Minibinder mutations against a Calditrichota Hpt domain

The binder covers a mostly helical surface on an Hpt domain-containing protein from Calditrichota. A run of leucines there is bordered by acidic side chains, and next to it lies a stretch rich in small and polar residues.

Target sequence, possibly one domain of the protein: MHDTIIDQQELMERIGGDMELLEELLELFEEDYPELLASIQHAIEIQDGESLKRSAHTLKGAVGNFAALKAHALAFELEKKGEAGDFSDASTLLTQLESAIHEFKDALKALAPSV

Starting minibinder, 73 residues: SRVIRRLREHIAEIERAGGNLSREAIERLEREFRELYARAKSELEWYEYDEYWRLVIELLRLIRQAKAAAAAQ

The binder meets this surface with its second and third helices. Helix 2 lies against the target from Leu28 to Glu35, while helix 3 reaches from target Arg54 and His57 at one end to Asp18 and Glu20 at the other. All structures and effects described here come from computational prediction, and none has been measured. Each mutant is made from and compared with the baseline, the best design so far, which at first is the starting sequence.

Lysine in place of Arg61, on helix 3, leaves predicted binding about the same. Both side chains hydrogen bond to the backbone of target Arg14, and lysine also rests against Ile15 and Leu21. One long, positively charged residue apparently stands in for the other, and the baseline keeps arginine.

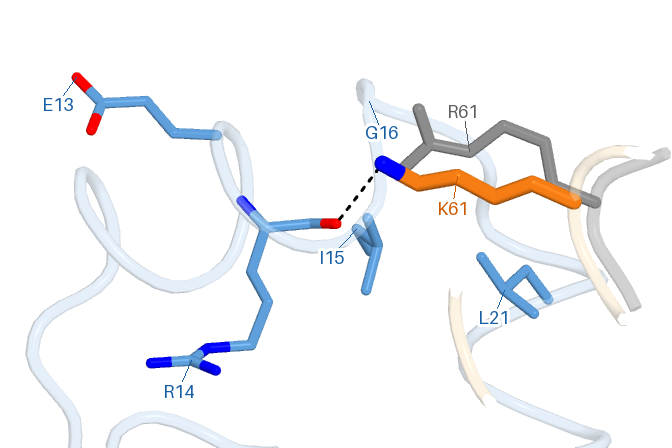
Lysine (new, orange) in place of Arg61 (old, gray), with target residues including Arg14, Ile15 and Leu21 in blue. Here and below, any dashes link polar atoms that lie close in one sampled model; the text counts only contacts that most of the models share.

Methionine in place of Tyr37, on helix 2, makes little difference in silico and is not kept. Tyrosine packs against and hydrogen bonds to both Leu28 and Asp32 of the target, whereas methionine retains only the Leu28 packing. Binder Arg34 also loses its salt bridge to target Glu31. The contacts do not explain why these losses are tolerated.

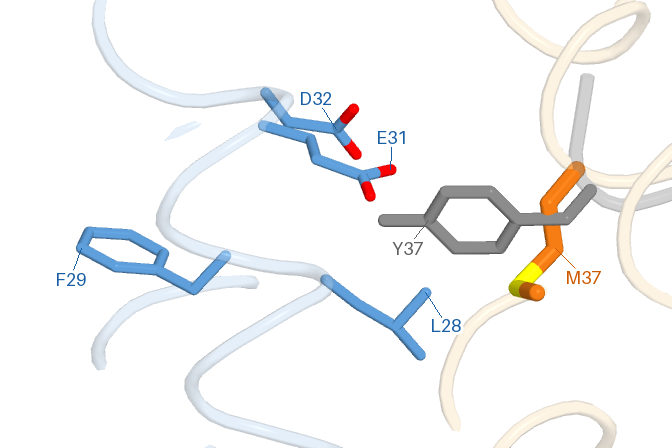
Methionine in place of Tyr37, near target Leu28, Glu31 and Asp32.

With glutamate in place of Asp50, on helix 3, the modelled interface holds steady. Aspartate only grazes target Gly61, and the longer acid brushes His57 as well without making a firm contact. The baseline stays as it is.

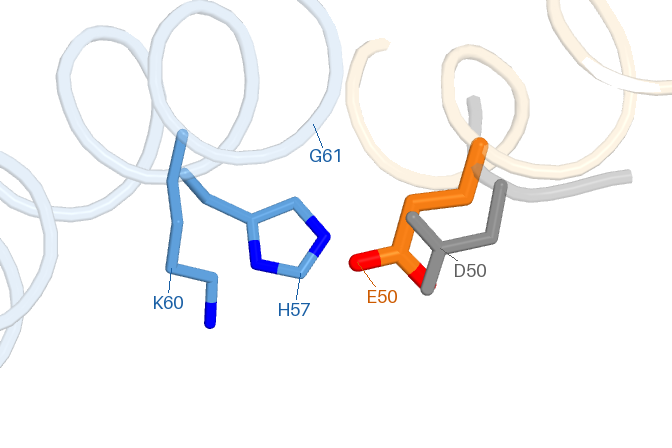
Glutamate in place of Asp50, near target His57, Lys60 and Gly61.

Asparagine in place of Tyr49, on helix 3, is predicted to destabilize the complex. The tyrosine rests on target Thr58, while the short amide finds no lasting partner. The binder shifts, gaining a salt bridge from its Arg64 to target Glu24, but its Trp46 leaves target Arg54 and His57 and its Ile57 leaves target Leu25. The ring may therefore help seat the whole helix.

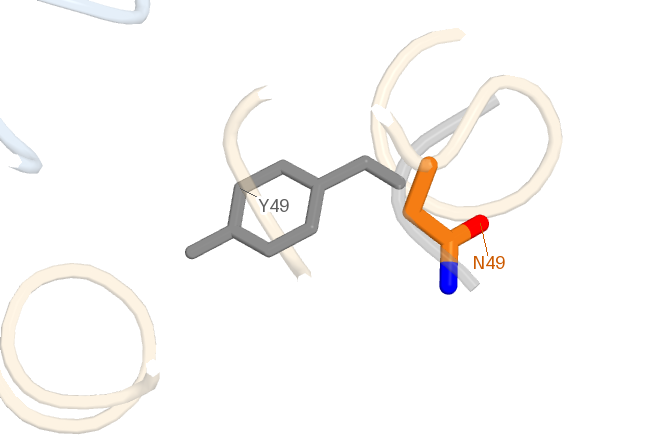
Asparagine in place of Tyr49, with the old binder laid onto the new pose and no target residue near enough to draw.

Histidine in place of Arg64, late in helix 3, gives a better predicted binder. Arginine forms salt bridges with target Asp18 and Glu20. Histidine instead hydrogen bonds to Asp18 and Glu24, while preserving the packing against Glu20 and Leu21. A compact polar ring may fit this acidic edge better than a flexible charged chain. This mutant becomes the baseline.

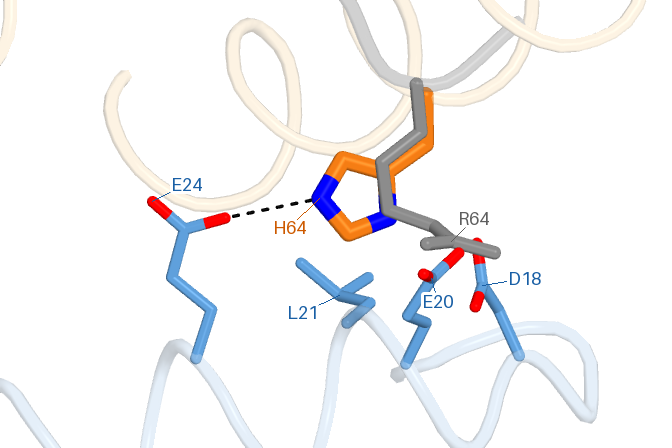
Histidine in place of Arg64, near target Asp18, Glu20, Leu21 and Glu24.

The mutant with leucine in place of Tyr37 underperforms in silico. Leucine still meets target Leu28 but gives up the packing and hydrogen bond with Asp32. Elsewhere, binder Trp46 loses target Lys53, and binder Leu60 gains target Leu25. Since methionine loses Asp32 without penalty in the starting design, leucine's branched shape may be part of the cost.

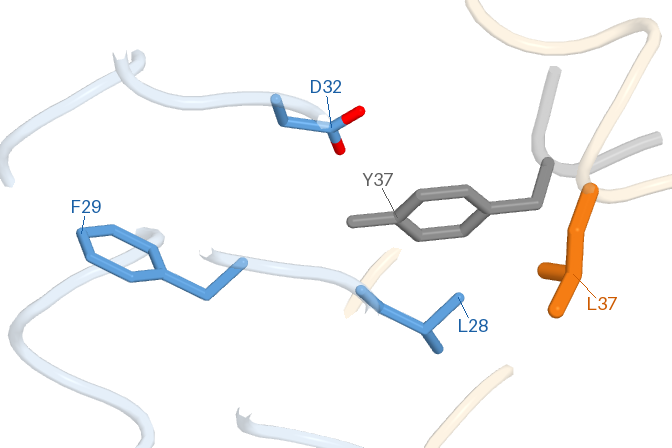
Leucine in place of Tyr37, near target Leu28, Phe29 and Asp32.

Histidine in place of Arg61 makes the design less likely to bind, by the model. In this baseline arginine lies against target Leu21, and so does histidine, so the contacts offer no explanation. The earlier tolerance of lysine suggests that length or positive charge matters here.

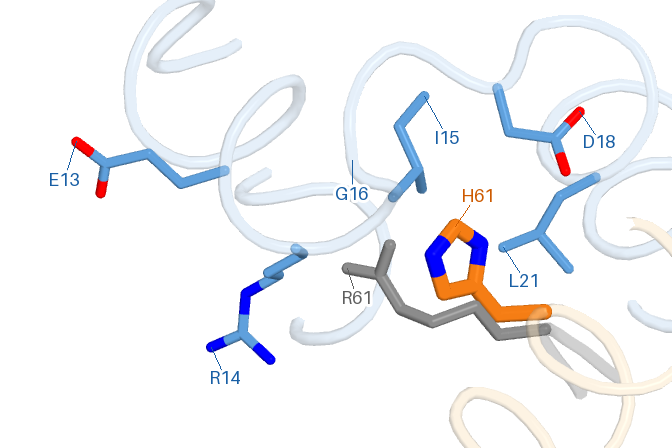
Histidine in place of Arg61, near target Arg14, Ile15, Asp18 and Leu21.

Leucine in place of Trp53, on helix 3, has no clear effect on predicted binding. It maintains tryptophan's contacts with target Gly61 and Asn65 and drops the one with Ala62. A smaller hydrophobic group seems adequate for this patch, but it offers no advantage and tryptophan stays.

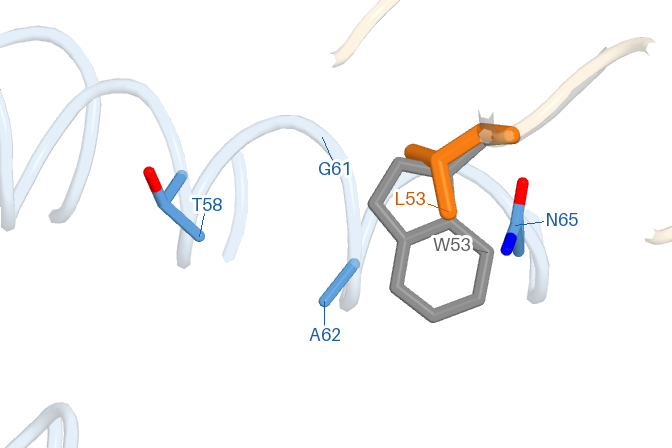
Leucine in place of Trp53, near target Gly61, Ala62 and Asn65.

With histidine in place of Tyr49, the modelled interface deteriorates. Either ring sits against target Thr58, but binder Trp46 loses its contact with target Lys53. The smaller, more polar ring may support this end of the helix less well.

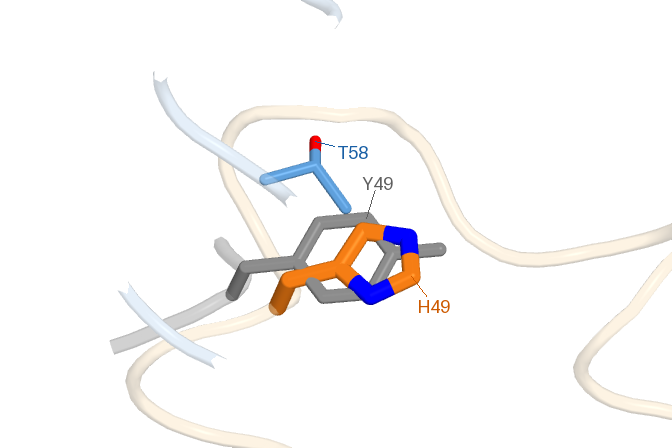
Histidine in place of Tyr49, beside target Thr58.

Leucine in place of Tyr49 yields a far poorer predicted binder. The packing against target Thr58 disappears, leaving only glancing contact with His57 and Gly61, and binder Trp46 again parts from target Lys53. Taken with asparagine and histidine, this suggests that the position needs a large aromatic ring and that hydrophobicity alone is insufficient.

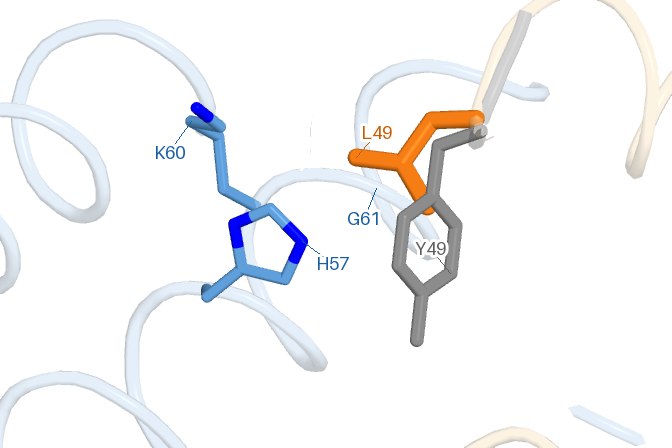
Leucine in place of Tyr49, near target His57, Lys60 and Gly61, with the old binder laid onto the new pose.

Valine in place of Leu60, on helix 3, is predicted to destabilize the complex severely. Leucine spans target Leu21 and Glu24, whereas the shorter valine reaches only Leu21. Valine also branches close to the backbone, which suits helices poorly and may add to the penalty.

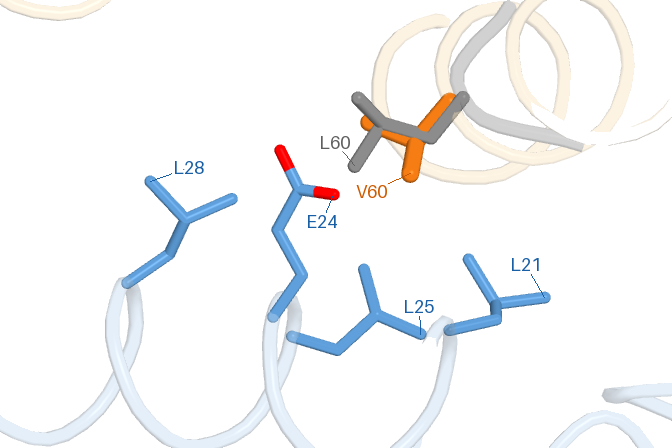
Valine in place of Leu60, near target Leu21, Glu24, Leu25 and Leu28.

Tyrosine in place of Phe33, on helix 2, underperforms the baseline in silico. Phenylalanine packs against target Leu28, which tyrosine hardly touches. The added hydroxyl is probably awkward to accommodate at this nonpolar contact.

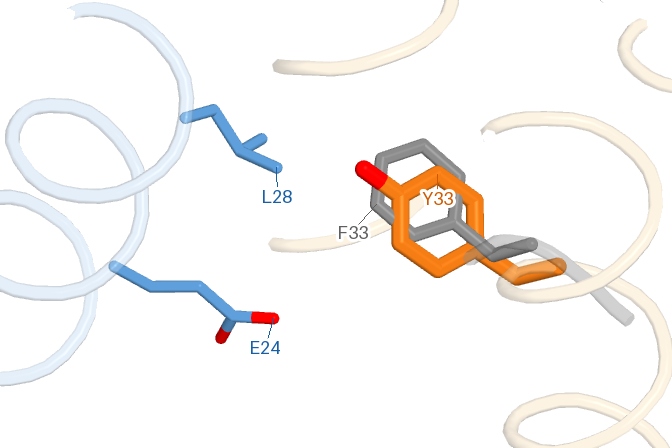
Tyrosine in place of Phe33, near target Glu24 and Leu28.

Tryptophan in place of Arg34, also on helix 2, makes a poorer predicted binder. In the current baseline, arginine forms a salt bridge with target Glu24. Tryptophan trades it for packing against Glu24 and Leu28, which apparently does not make up for the lost charge pairing.

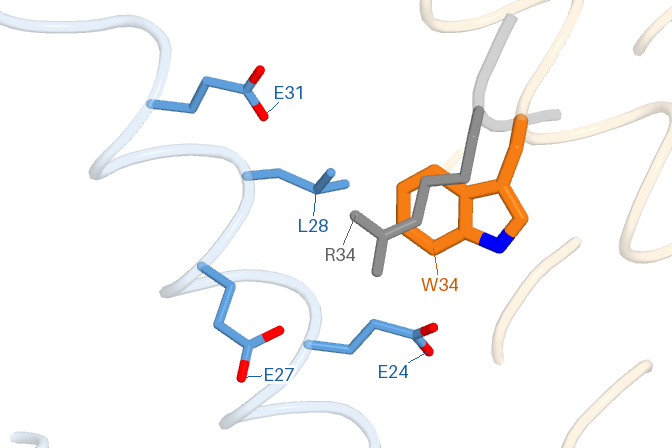
Tryptophan in place of Arg34, near target Glu24, Glu27, Leu28 and Glu31.

With methionine in place of Leu60, the model finds the design less likely to bind. Methionine retains target Leu21 and Glu24 and adds Leu25 and Leu28, so touching more residues is no guarantee of a gain. Together with valine, this hints that leucine's particular shape matters, and methionine's flexibility may carry a cost.

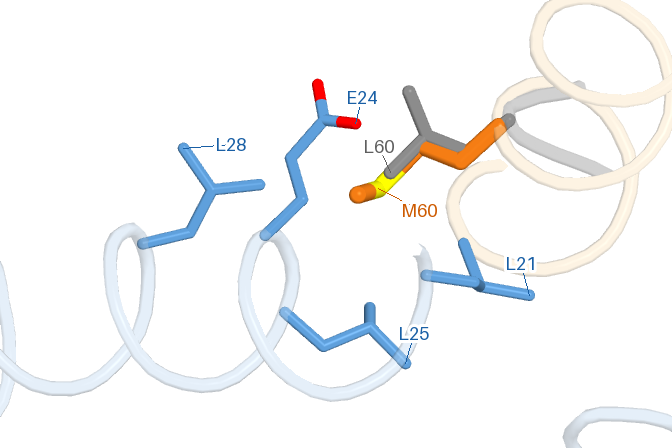
Methionine in place of Leu60, near target Leu21, Glu24, Leu25 and Leu28.

Methionine in place of Phe33 causes the modelled interface to deteriorate. It loses target Leu28 and only skims Glu24, although binder Leu60 picks up target Leu25. Both replacements of Phe33 loosen the contact with Leu28, which points to a plain phenyl ring as the better partner for that leucine.

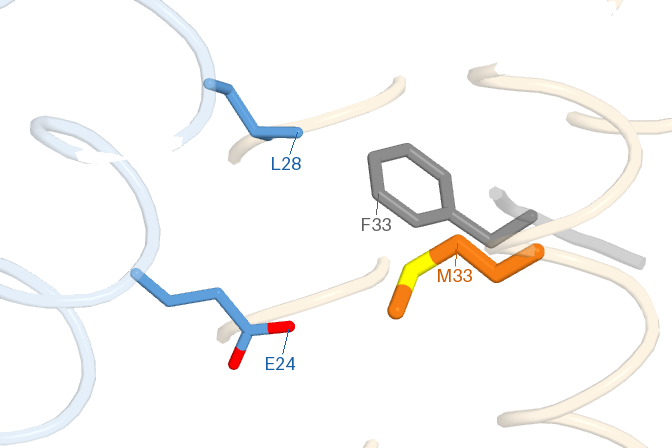
Methionine in place of Phe33, near target Glu24 and Leu28.

Isoleucine in place of Ala69, near the end of helix 3, is about neutral in silico. Neither residue makes sustained contact with the target, so the extra bulk presumably has nothing to act on. Alanine is retained.

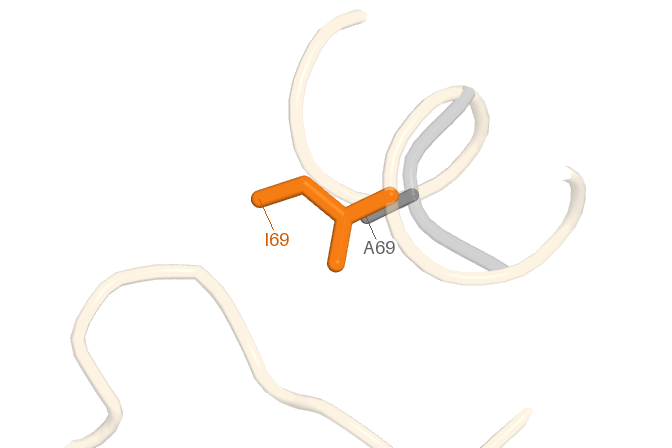
Isoleucine in place of Ala69, with no target residue near enough to draw.

Tryptophan in place of Tyr37 is predicted to stabilize the complex. Like tyrosine, and unlike methionine or leucine, it covers both Leu28 and Asp32 of the target, but its hydrogen bond goes to Glu31 instead of Asp32. A broad ring bearing a donor seems well suited to this border between nonpolar and acidic residues. Elsewhere, binder Asp50 gains a hydrogen bond to target His57, while binder Trp46 and Leu60 lose target Lys53 and Leu21, respectively. Trp37 joins His64 in the baseline.

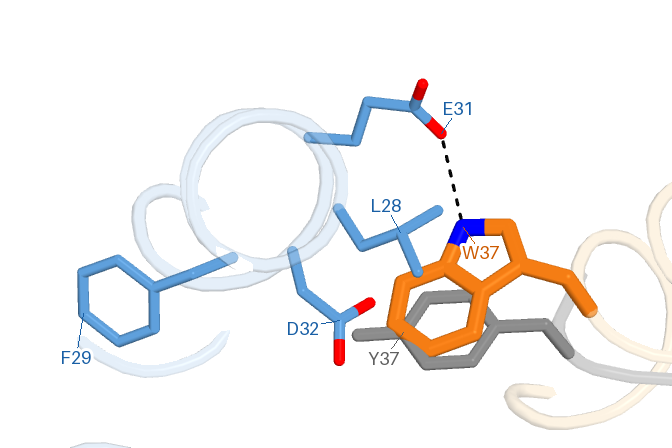
Tryptophan in place of Tyr37, near target Leu28, Glu31 and Asp32.

Glycine in place of Val56, on helix 3, produces a poorer predicted binder. Valine only brushes target Leu25 and Leu28, and glycine has no stable contact, but the changes spread. Binder Trp37 loses target Glu31 and Asp32, and binder Trp53 exchanges target Ala62 for Phe66. New contacts from binder Lys41 to the backbone of target Glu31, and from binder Leu60 to target Leu21, do not compensate. Glycine may loosen the helix or remove support for nearby side chains.

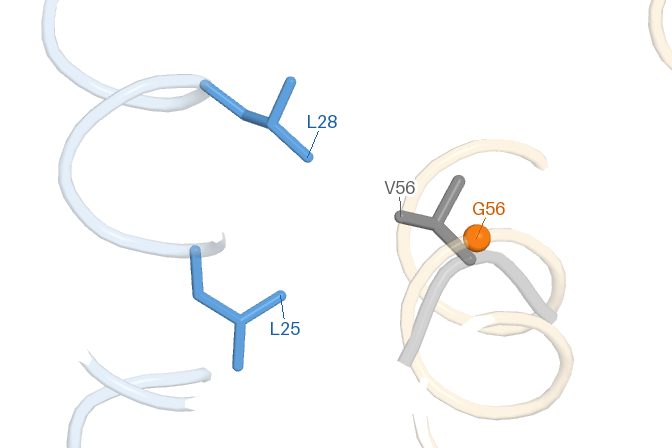
Glycine in place of Val56, near target Leu25 and Leu28.

Glutamate in place of Asp50, now alongside Trp37 and His64, outperforms the baseline in silico and is carried forward. Aspartate's hydrogen bond to target His57 gives way to packing against Gly61 and a backbone-mediated hydrogen bond with Asn65. Binder Tyr49 also gains packing and a hydrogen bond with target Asp32, and binder Trp46 gains a backbone-mediated hydrogen bond with target Thr58. The same mutation is neutral in the starting design, so the longer reach appears useful only in the setting created by one or both of the retained mutations.

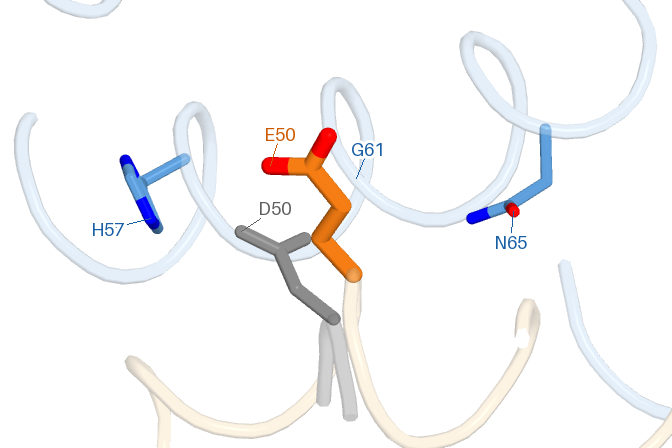
Glutamate in place of Asp50, near target His57, Gly61 and Asn65.

The best design overall combines tryptophan in place of Tyr37, glutamate in place of Asp50 and histidine in place of Arg64. It is a far better predicted binder than the starting sequence, and its interface is modelled with confidence.

Final sequence: SRVIRRLREHIAEIERAGGNLSREAIERLEREFRELWARAKSELEWYEYEEYWRLVIELLRLIHQAKAAAAAQ

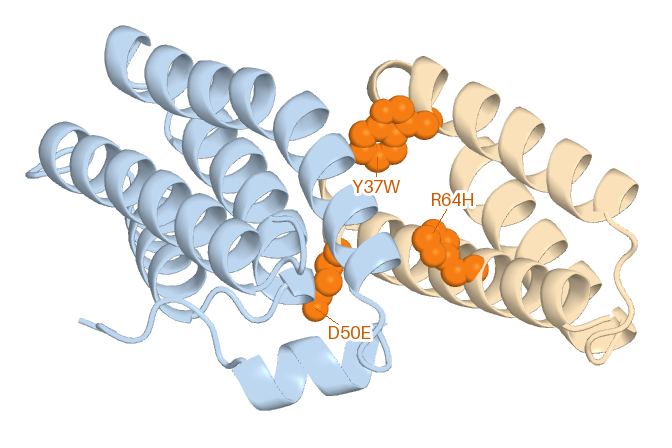
The whole final complex, with the target in pale blue, the binder in pale orange and the changed side chains Trp37, Glu50 and His64 as orange spheres.

Against this target, the predictions favor aromatic and aliphatic packing combined with hydrogen bonds to the acidic border. On binder helix 2, that means phenylalanine at 33 against target Leu28, and tryptophan at 37 to cover Leu28 and Asp32 while bonding to Glu31. On helix 3, they favor tyrosine at 49 against target Thr58 and Asp32, leucine at 60 beside Glu24, and histidine at 64 among Glu20, Leu21 and Glu24. Glutamate at 50, reaching target Gly61 and Asn65, helps with binder Trp37 and His64 present. Long, positively charged side chains suit binder positions 34 and 61. Binder Trp53 makes broad contact in the final model, although leucine serves about as well in an earlier baseline. The binder's Lys41, Trp46, Arg54 and Ile57 also line the interface, but their preferences are untested.

The predictions disfavor smaller or nonaromatic residues at binder position 49, especially leucine, and replacements for Leu60, especially valine. They also argue against tyrosine or methionine at 33, tryptophan at 34, leucine at 37, glycine at 56 and histidine at 61. Side-chain shape and a suitable polar partner appear to matter more on this surface than added contact alone.